# Mutating a nanobody against an Fe-S metabolism associated domain

The target is an Fe-S metabolism associated domain-containing protein from Verrucomicrobiota: MNLDTRLQALTDDLAPIDDLQERLSLVVDRARRCPPLPAETRVDAHRVLGCISAVWLTAELRDGRLHFHADADSPLVRGLVVFLADFFNDRPPAEIAASETDPLAALDLLKNLSPTRRNGLTAVRQRIRALALALA

The starting binder is a nanobody: QVQLQESGGGLVQAGGSLRLSCAASGFTFPIPIMGWYRQAPGKEREFVAAISYGGKTKYADSVKGRFTISRDNAKNTVYLQMNSLKPEDTAVYYCAAREFRYFNSETYWGQGTQVTVSS

Predicted structure:
């Protein structure tokens, strides 16, 4: 399923839930059910610069498709970065690198975040593109 | 694998009450919306009630004021309190749920529980 189709599917899933706090609670709960990044991989080399709270992002290429793993110290930030990373997972690097989609913005998940948090999440999105370009 | 198990159906006199339960198991991710549908013999399956993860409810006009939907997120269980039952409420009642997924959304259905309202 390509990224445009994924975005439409997520838009359809969240359409009946228009309350921001409910959407964020779902995203946080979903991330809680995802495995954490192993402690030995939470190193400075995997840090995303420009984030107030610590955010880590790793990528690996398997069978021509990228697999990201994100983690963060703050539950809200972790929820958002895990969601963002999972949106791009299992796609070819060229598709990810070419995408202009920010699924957090498109699903209205950035509303009411501080400018600093929005900038940090933008940095994570940009890091995803950079990793896809490097591994293409 | 996802499973939805309904319980609480049965035979009841008109004006009586029943409480349906549906336990969801095998879900990896949270369930944004859980709901109840019903199907009477020879009719299409129709919407009864739905409840969001945050507790927002929606009801079919035919049951509004008589039925109350609720959920327990810790137990992944949805309930339907059915009061002031009428013979027209006789149907198989189905639990429905959609998992919060990133690229494939499926509606899962229970096997149904029979509700029979006698006059």
């Amino acid at each position: 399923m390509n990224l445009d189709t994924r975005l439409q599917a997520l838009t359809d899933d969240l359409a009946p839930i228009d309350d921001l706090q409910e959407r964020l609670s779902l995203v946080v709960d979903r991330a809680r059910r995802c495995p954490p990044l192993p402690a030995e991989t939470r190193v400075d080399a995997h840090r995303v610069l420009g984030c107030i709270s610590a955010v880590w992002l790793t990528a690996e290429l398997r069978d021509g498709r990228l697999h990201f793993h994100a983690d963060a110290d703050s539950p809200l930030v972790r929820g958002l970065v895990v969601f963002l990373a999972d949106f791009f997972n299992d796609r070819p690097p060229a598709e990810i690198a070419a995408s202009e989609t920010d699924p957090l913005a498109a699903l209205d998940l950035l509303k009411n975040l501080s400018p600093t948090r929005r900038n940090g999440l933008t940095a994570v999105r940009q890091r995803i593109r950079a990793l896809a370009l490097a591994l293409a | 694998q996802v499973q939805l198990q309904e319980s609480g159906g049965g035979l009841v006199q008109a004006g009586g009450s029943l409480r349906l339960s549906c336990a969801a198991s095998g879900f990896t991710f949270p369930i944004p919306i859980m709901g109840w549908y019903r199907q009477a013999p020879g009719k299409e399956r129709e919407f009864v009630a739905a409840i969001s993860y945050g507790g927002k409810t929606k009801y079919a006009d035919s049951v509004k004021g008589r039925f109350t939907i609720s959920r327990d997120n810790a137990k992944n269980t949805v309930y339907l309190q059915m009061n002031s039952l009428k013979p027209e409420d006789t149907a198989v009642y189905y639990c429905a749920a959609r998992e919060f997924r990133y690229f494939n959304s499926e509606t899962y259905w229970g096997q149904g529980t029979q509700v029979t309202v006698s006059s």

The target site is mostly helical, mixing hydrophobic Leu10, Leu14, Ile17, Leu26 and Phe83 with charged Asp13, Glu22, Asp29, Arg30 and Arg33. Numbering runs sequentially along each chain, following no antibody scheme.

All structures and binding effects here are computed, not measured. Each design is built on and compared with the baseline, the best binder so far.

## p.Lys56Phe and p.Ser105Arg

Binder Lys56 in CDR2 grazes target Asp18, Asp19 and Glu22, while Ser105 in CDR3 hydrogen-bonds to target Asp13. Grafting both mutations onto the baseline greatly loosens its predicted grip. No reliable pose emerges, and neither mutation can be blamed alone.

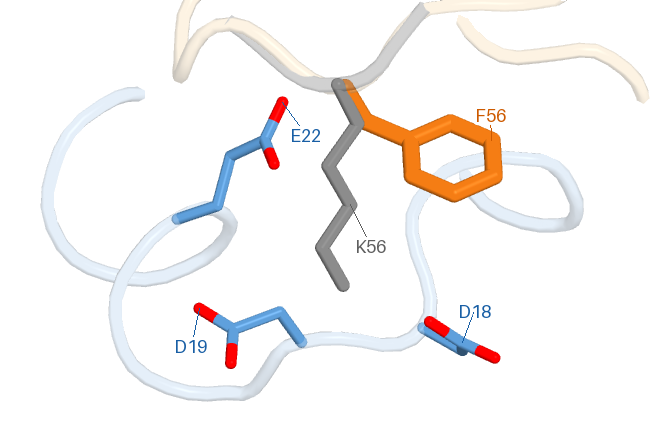
The p.Lys56Phe variant is laid onto the earlier pose, with the old side chain gray, the new one orange, and target Asp18, Asp19 and Glu22 blue. These views use one predicted model apiece and draw its polar contacts as dashes; some don't hold up in repeat predictions, and the text doesn't count them.

## p.Pro32Ile and p.Met34Ala

In CDR1, Pro32 rests on target Leu26, and Met34 makes no lasting contact. This variant is predicted to bind more strongly than the baseline, so both mutations carry forward. Ile32 keeps target Leu26 and adds Asp13 and Ile17, while binder Ala34 stays out of contact. Broader packing may explain the gain, though the two effects are not separated.

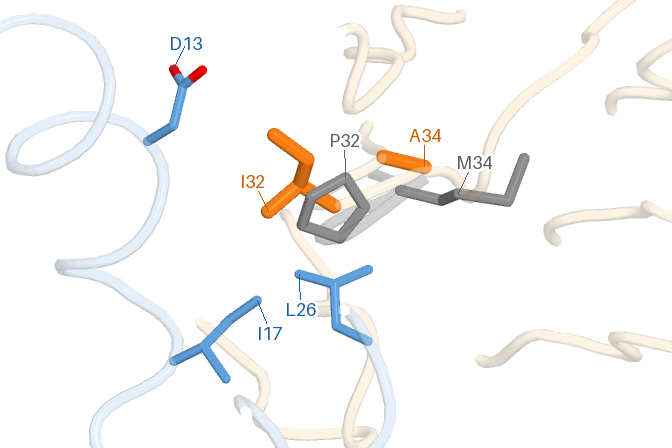
The p.Pro32Ile and p.Met34Ala mutations appear with target Asp13, Ile17 and Leu26.

## p.Arg101Trp

Arg101 in CDR3 only brushes target Arg30. Per the model, binding moves downward from the baseline. Tryptophan makes the same marginal contact, which leaves the decline unexplained.

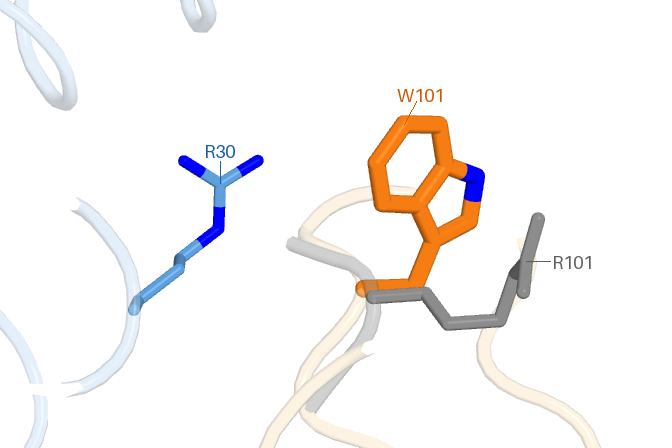
Here p.Arg101Trp is drawn with target Arg30.

## p.Tyr102Asp

Tyr102 in CDR3 lies against target Arg30 and Asp86. Predicted affinity shows no real departure from the baseline, which stands. Aspartate merely skims target Leu10 and Arg30, suggesting that the ring is dispensable.

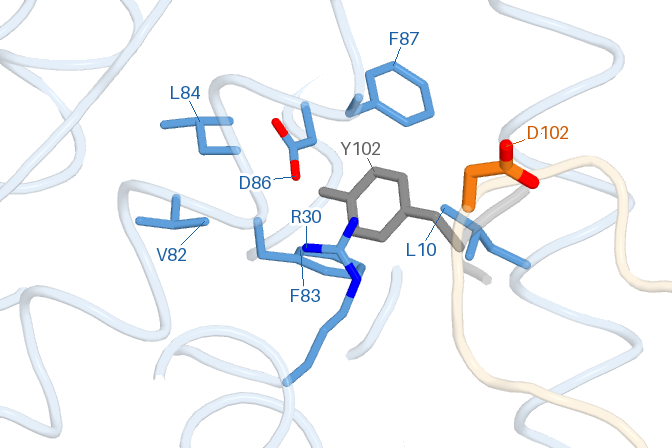
Target Leu10, Arg30, Phe83, Asp86 and Phe87 accompany p.Tyr102Asp.

## p.Phe100Asp

Phe100 in CDR3 nestles among target Leu10, Leu14, Leu26, Arg30 and Phe83. Introducing aspartate sharply weakens the baseline's modelled hold. The pose becomes uncertain, probably because a small, charged side chain is a poor match for this largely hydrophobic patch.

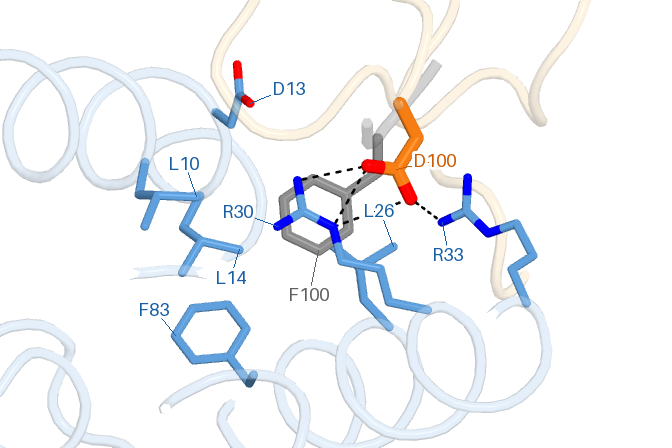
This view shows p.Phe100Asp with target Leu10, Leu14, Leu26, Arg30 and Phe83.

## p.Ile32Trp

Ile32 in CDR1 touches target Asp13, Ile17 and Leu26. The tryptophan variant is expected to bind less strongly than the baseline. It adds target Pro16, but binder Ile33 loses that same partner and binder Phe103 loses target Leu10. The bulky ring may displace other packing.

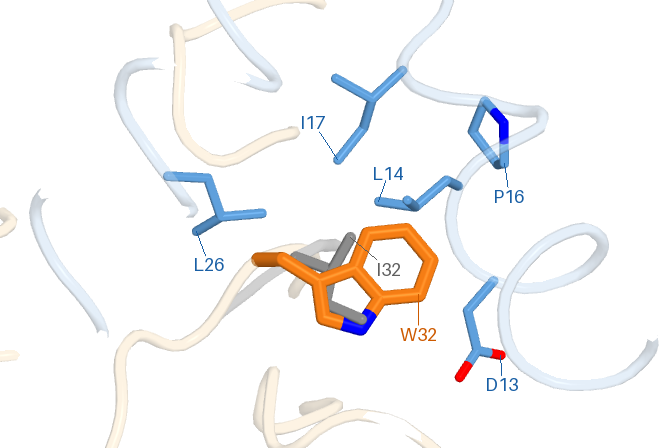
The p.Ile32Trp mutation appears with target Asp13, Pro16, Ile17 and Leu26.

## p.Phe100Pro and p.Tyr102His

In CDR3, Phe100 covers the target's leucine patch, and Tyr102 meets target Arg30 and Asp86. Computed binding falls far below the baseline. No dependable pose results. Losing Phe100 is a plausible cause, but the pair cannot establish it.

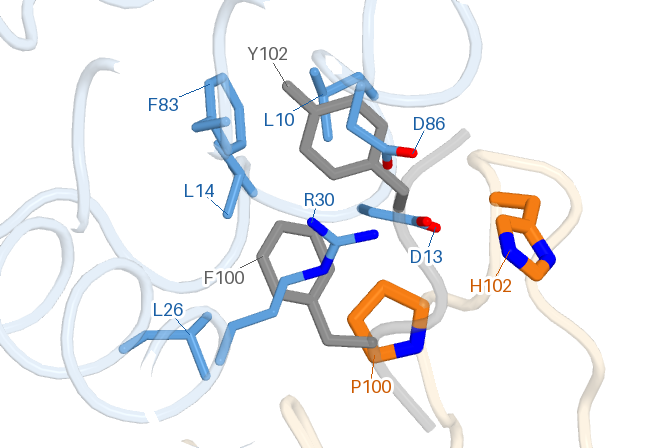
Target Leu14, Leu26, Arg30, Phe83 and Asp86 accompany p.Phe100Pro and p.Tyr102His.

## p.Ser52Ile

Ser52 in CDR2 hardly reaches target Pro16. Predicted affinity improves over the baseline, and the mutation is kept. Ile52 now presses on that proline, while binder Tyr53 gains contact with target Ile17 and a hydrogen bond to the target's Ser25 backbone. A longer side chain probably covers the nonpolar proline ring better.

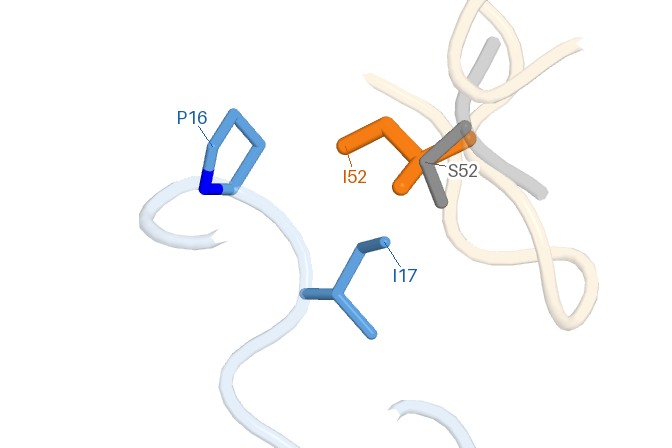
Here p.Ser52Ile is drawn with target Pro16 and Ile17.

## p.Tyr53Arg

Tyr53 in CDR2 lies on target Ile17, Ser25 and Leu26, hydrogen-bonding to Asp29 and the Ser25 backbone. Swapping in arginine loosens the baseline's predicted grip. Arg53 forms a salt bridge with target Asp29, hydrogen-bonds to Ser25 and retains Leu26, but loses Ile17. The charge pair apparently cannot replace the ring's fit.

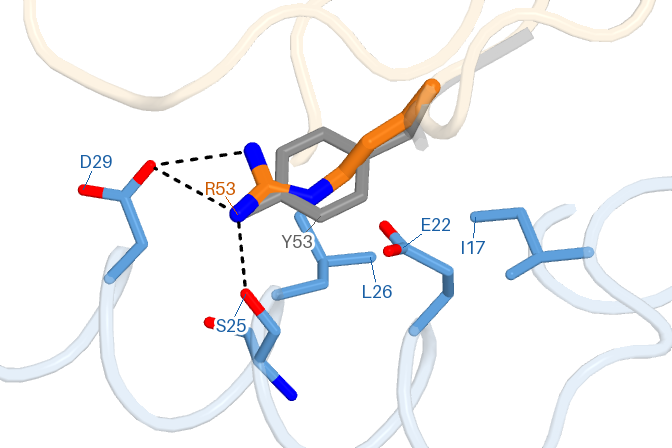
This view shows p.Tyr53Arg with target Ile17, Ser25, Leu26 and Asp29.

## p.Phe29His and p.Phe100Met

Phe29 in CDR1 leans on target Arg33, and Phe100 in CDR3 occupies the leucine patch. The variant is modelled to bind far less strongly than the baseline. His29 only grazes target Arg30 and Arg33, and binder Met100 misses target Leu10. Binder Ile32 also loses target Leu26, and binder Tyr53 its bond to target Asp29. Poorer packing at either mutated position could be responsible.

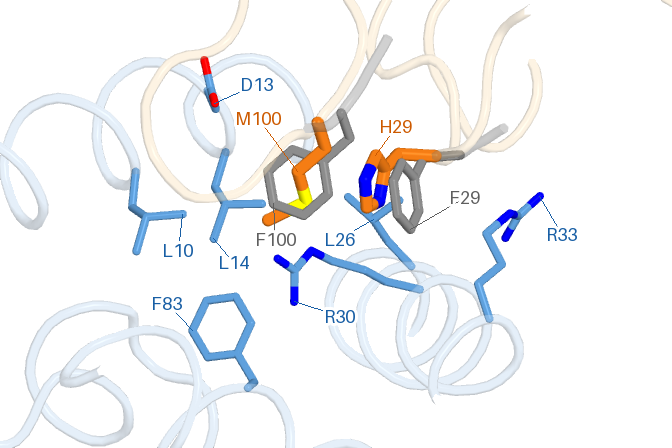
Target Leu10, Leu26, Arg30, Arg33 and Phe83 accompany p.Phe29His and p.Phe100Met.

## p.Gly54Tyr

Gly54 in CDR2 lightly touches target Glu22. In the model, binding drops relative to the baseline. Tyr54 contacts target Ile17 and Glu22 and hydrogen-bonds to Asp18, but binder Tyr53 loses target Ile17 and its Ser25 backbone bond. The new ring seems to compete with its neighbor.

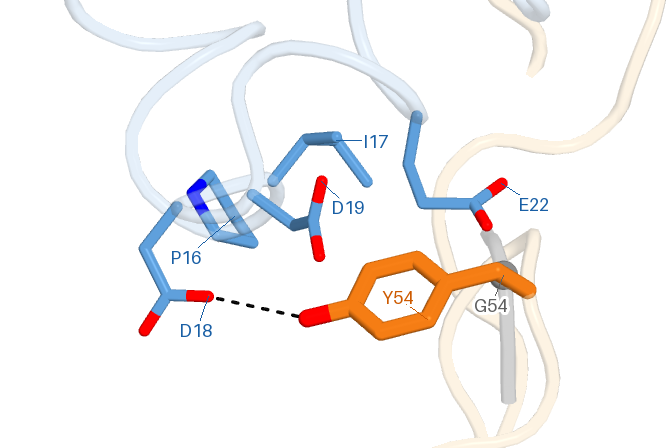
The p.Gly54Tyr mutation appears with target Ile17, Asp18 and Glu22.

## p.Lys56Arg

Lys56 in CDR2 now forms a salt bridge with target Asp18. Expected affinity is about level with the baseline, so lysine stays. Arginine makes the same bridge, suggesting that either positive side chain serves.

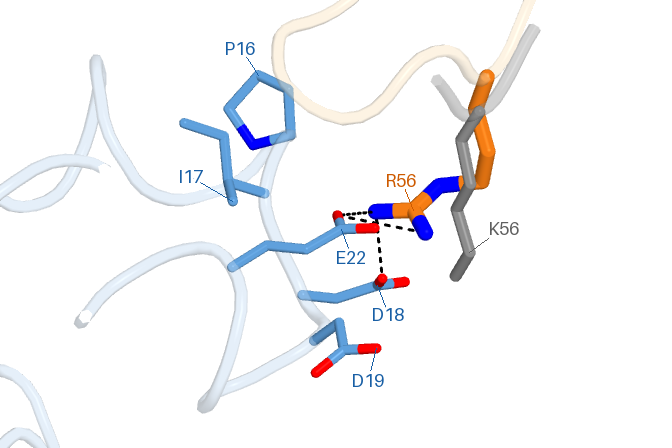
Here p.Lys56Arg is drawn with target Asp18, Asp19 and Glu22.

## p.Arg98Asp

Arg98 in CDR3 forms a salt bridge with target Asp13. Placing aspartate here greatly weakens the baseline's computed grip. Asp98 has no stable target contact. Reversing the charge probably turns attraction into repulsion.

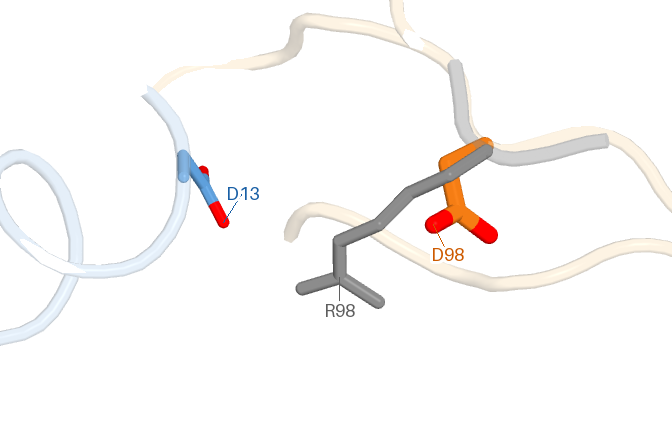
This view shows p.Arg98Asp with target Asp13.

## p.Tyr102Gly

In the current baseline, CDR3's Tyr102 contacts target Leu10, Arg30, Phe83, Asp86 and Phe87, hydrogen-bonding to the backbone of both phenylalanines. The glycine variant is predicted to bind more strongly, and it becomes the baseline.

Gly102 itself scarcely meets the target. However, binder Arg101 gains a backbone hydrogen bond to target Arg30, binder Arg98 settles against target Asp13, and binder Phe29 reaches target Cys34. Glycine's flexibility may let the loop seat better, even though binder Ser105 loses its bond to target Asp13 and binder Tyr53 leaves target Ile17.

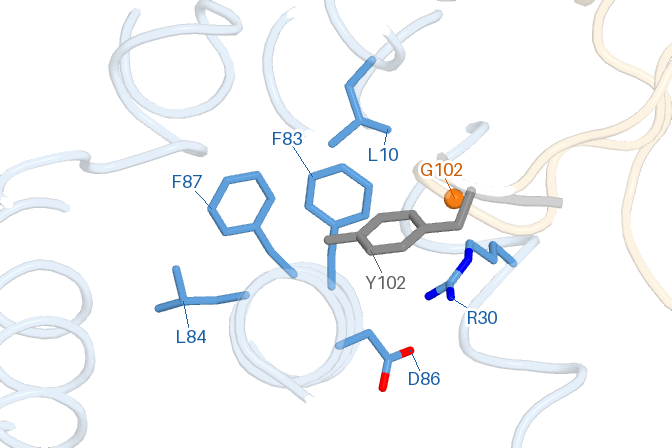
Target Leu10, Arg30, Phe83, Asp86 and Phe87 accompany p.Tyr102Gly.

## p.Ile52Arg

Ile52 in CDR2 rests on target Pro16. Per the model, binding moves neither clearly up nor down, and the baseline stands. Arginine keeps the contact and hydrogen-bonds to that proline's backbone. Its long hydrocarbon stem may stand in for isoleucine.

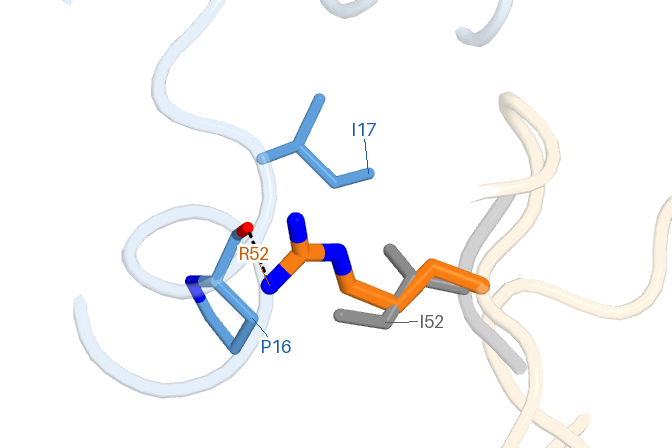
The p.Ile52Arg mutation appears with target Pro16 and Ile17.

## p.Phe29Tyr and p.Ile32Leu

In CDR1, Phe29 touches target Arg30, Arg33 and Cys34, while Ile32 touches target Asp13, Ile17 and Leu26. Predicted affinity roughly matches the baseline, and neither mutation is kept. The tyrosine loses target Cys34 and the leucine loses target Leu26, but these similar side chains seem to preserve enough packing.

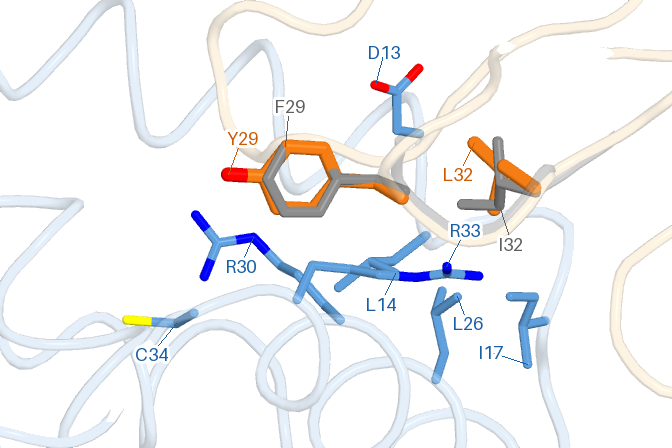
Target Asp13, Ile17, Leu26, Arg30, Arg33 and Cys34 accompany p.Phe29Tyr and p.Ile32Leu.

## p.Phe100Asn

Phe100 in CDR3 still contacts target Leu10, Leu14, Leu26, Arg30 and Phe83. Grafting asparagine onto the baseline loosens its predicted grip. Asn100 packs against target Leu26 alone and makes a backbone hydrogen bond to Arg30, while binder Ile32 loses target Ile17 and Leu26. A small polar group likely leaves the patch poorly covered.

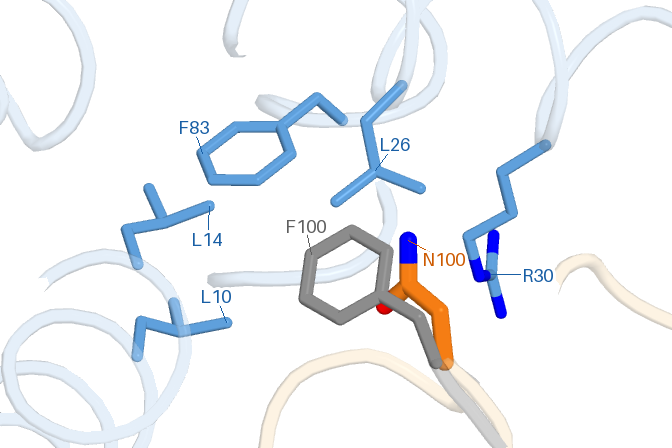
Here p.Phe100Asn is drawn with target Leu10, Leu14, Leu26, Arg30 and Phe83.

## The resulting binder

The best design carries p.Pro32Ile, p.Met34Ala, p.Ser52Ile and p.Tyr102Gly. It has a confidently modelled interface and is predicted to bind far better than the start.

Its sequence is: QVQLQESGGGLVQAGGSLRLSCAASGFTFPIIIAGWYRQAPGKEREFVAAIIYGGKTKYADSVKGRFTISRDNAKNTVYLQMNSLKPEDTAVYYCAAREFRGFNSETYWGQGTQVTVSS

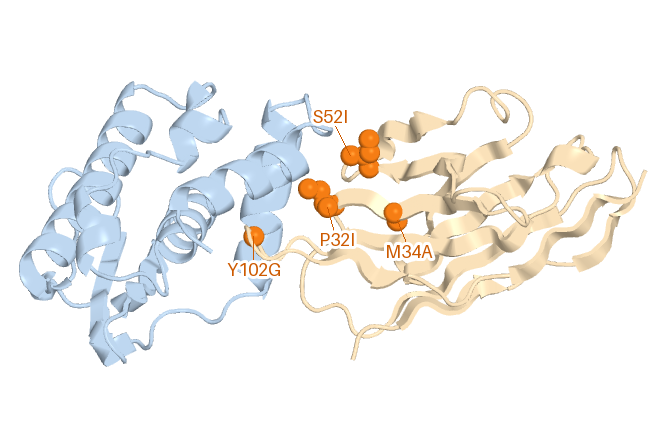
The whole complex shows the target in pale blue and the binder in pale orange, with mutated side chains as orange spheres.

## What this target wants

The predictions favor phenylalanine at binder position 100, covering target Leu10, Leu14, Leu26 and Phe83, and arginine at binder position 98, paired with target Asp13. Nearby, binder position 102 does best with glycine, apparently for flexibility.

In CDR1, they favor an aromatic ring at 29 against the target's arginines and a medium aliphatic side chain at 32, whose gain is seen only alongside binder Ala34. In CDR2, they favor tyrosine at 53 and a side chain at 52 long enough to reach target Pro16. Either lysine or arginine at binder position 56 suits target Asp18.

The predictions discourage small polar residues at binder position 100, negative charge at 98, arginine at 53, and bulky rings at 32, 54 or 101. A new contact is best judged together with what its neighbors lose.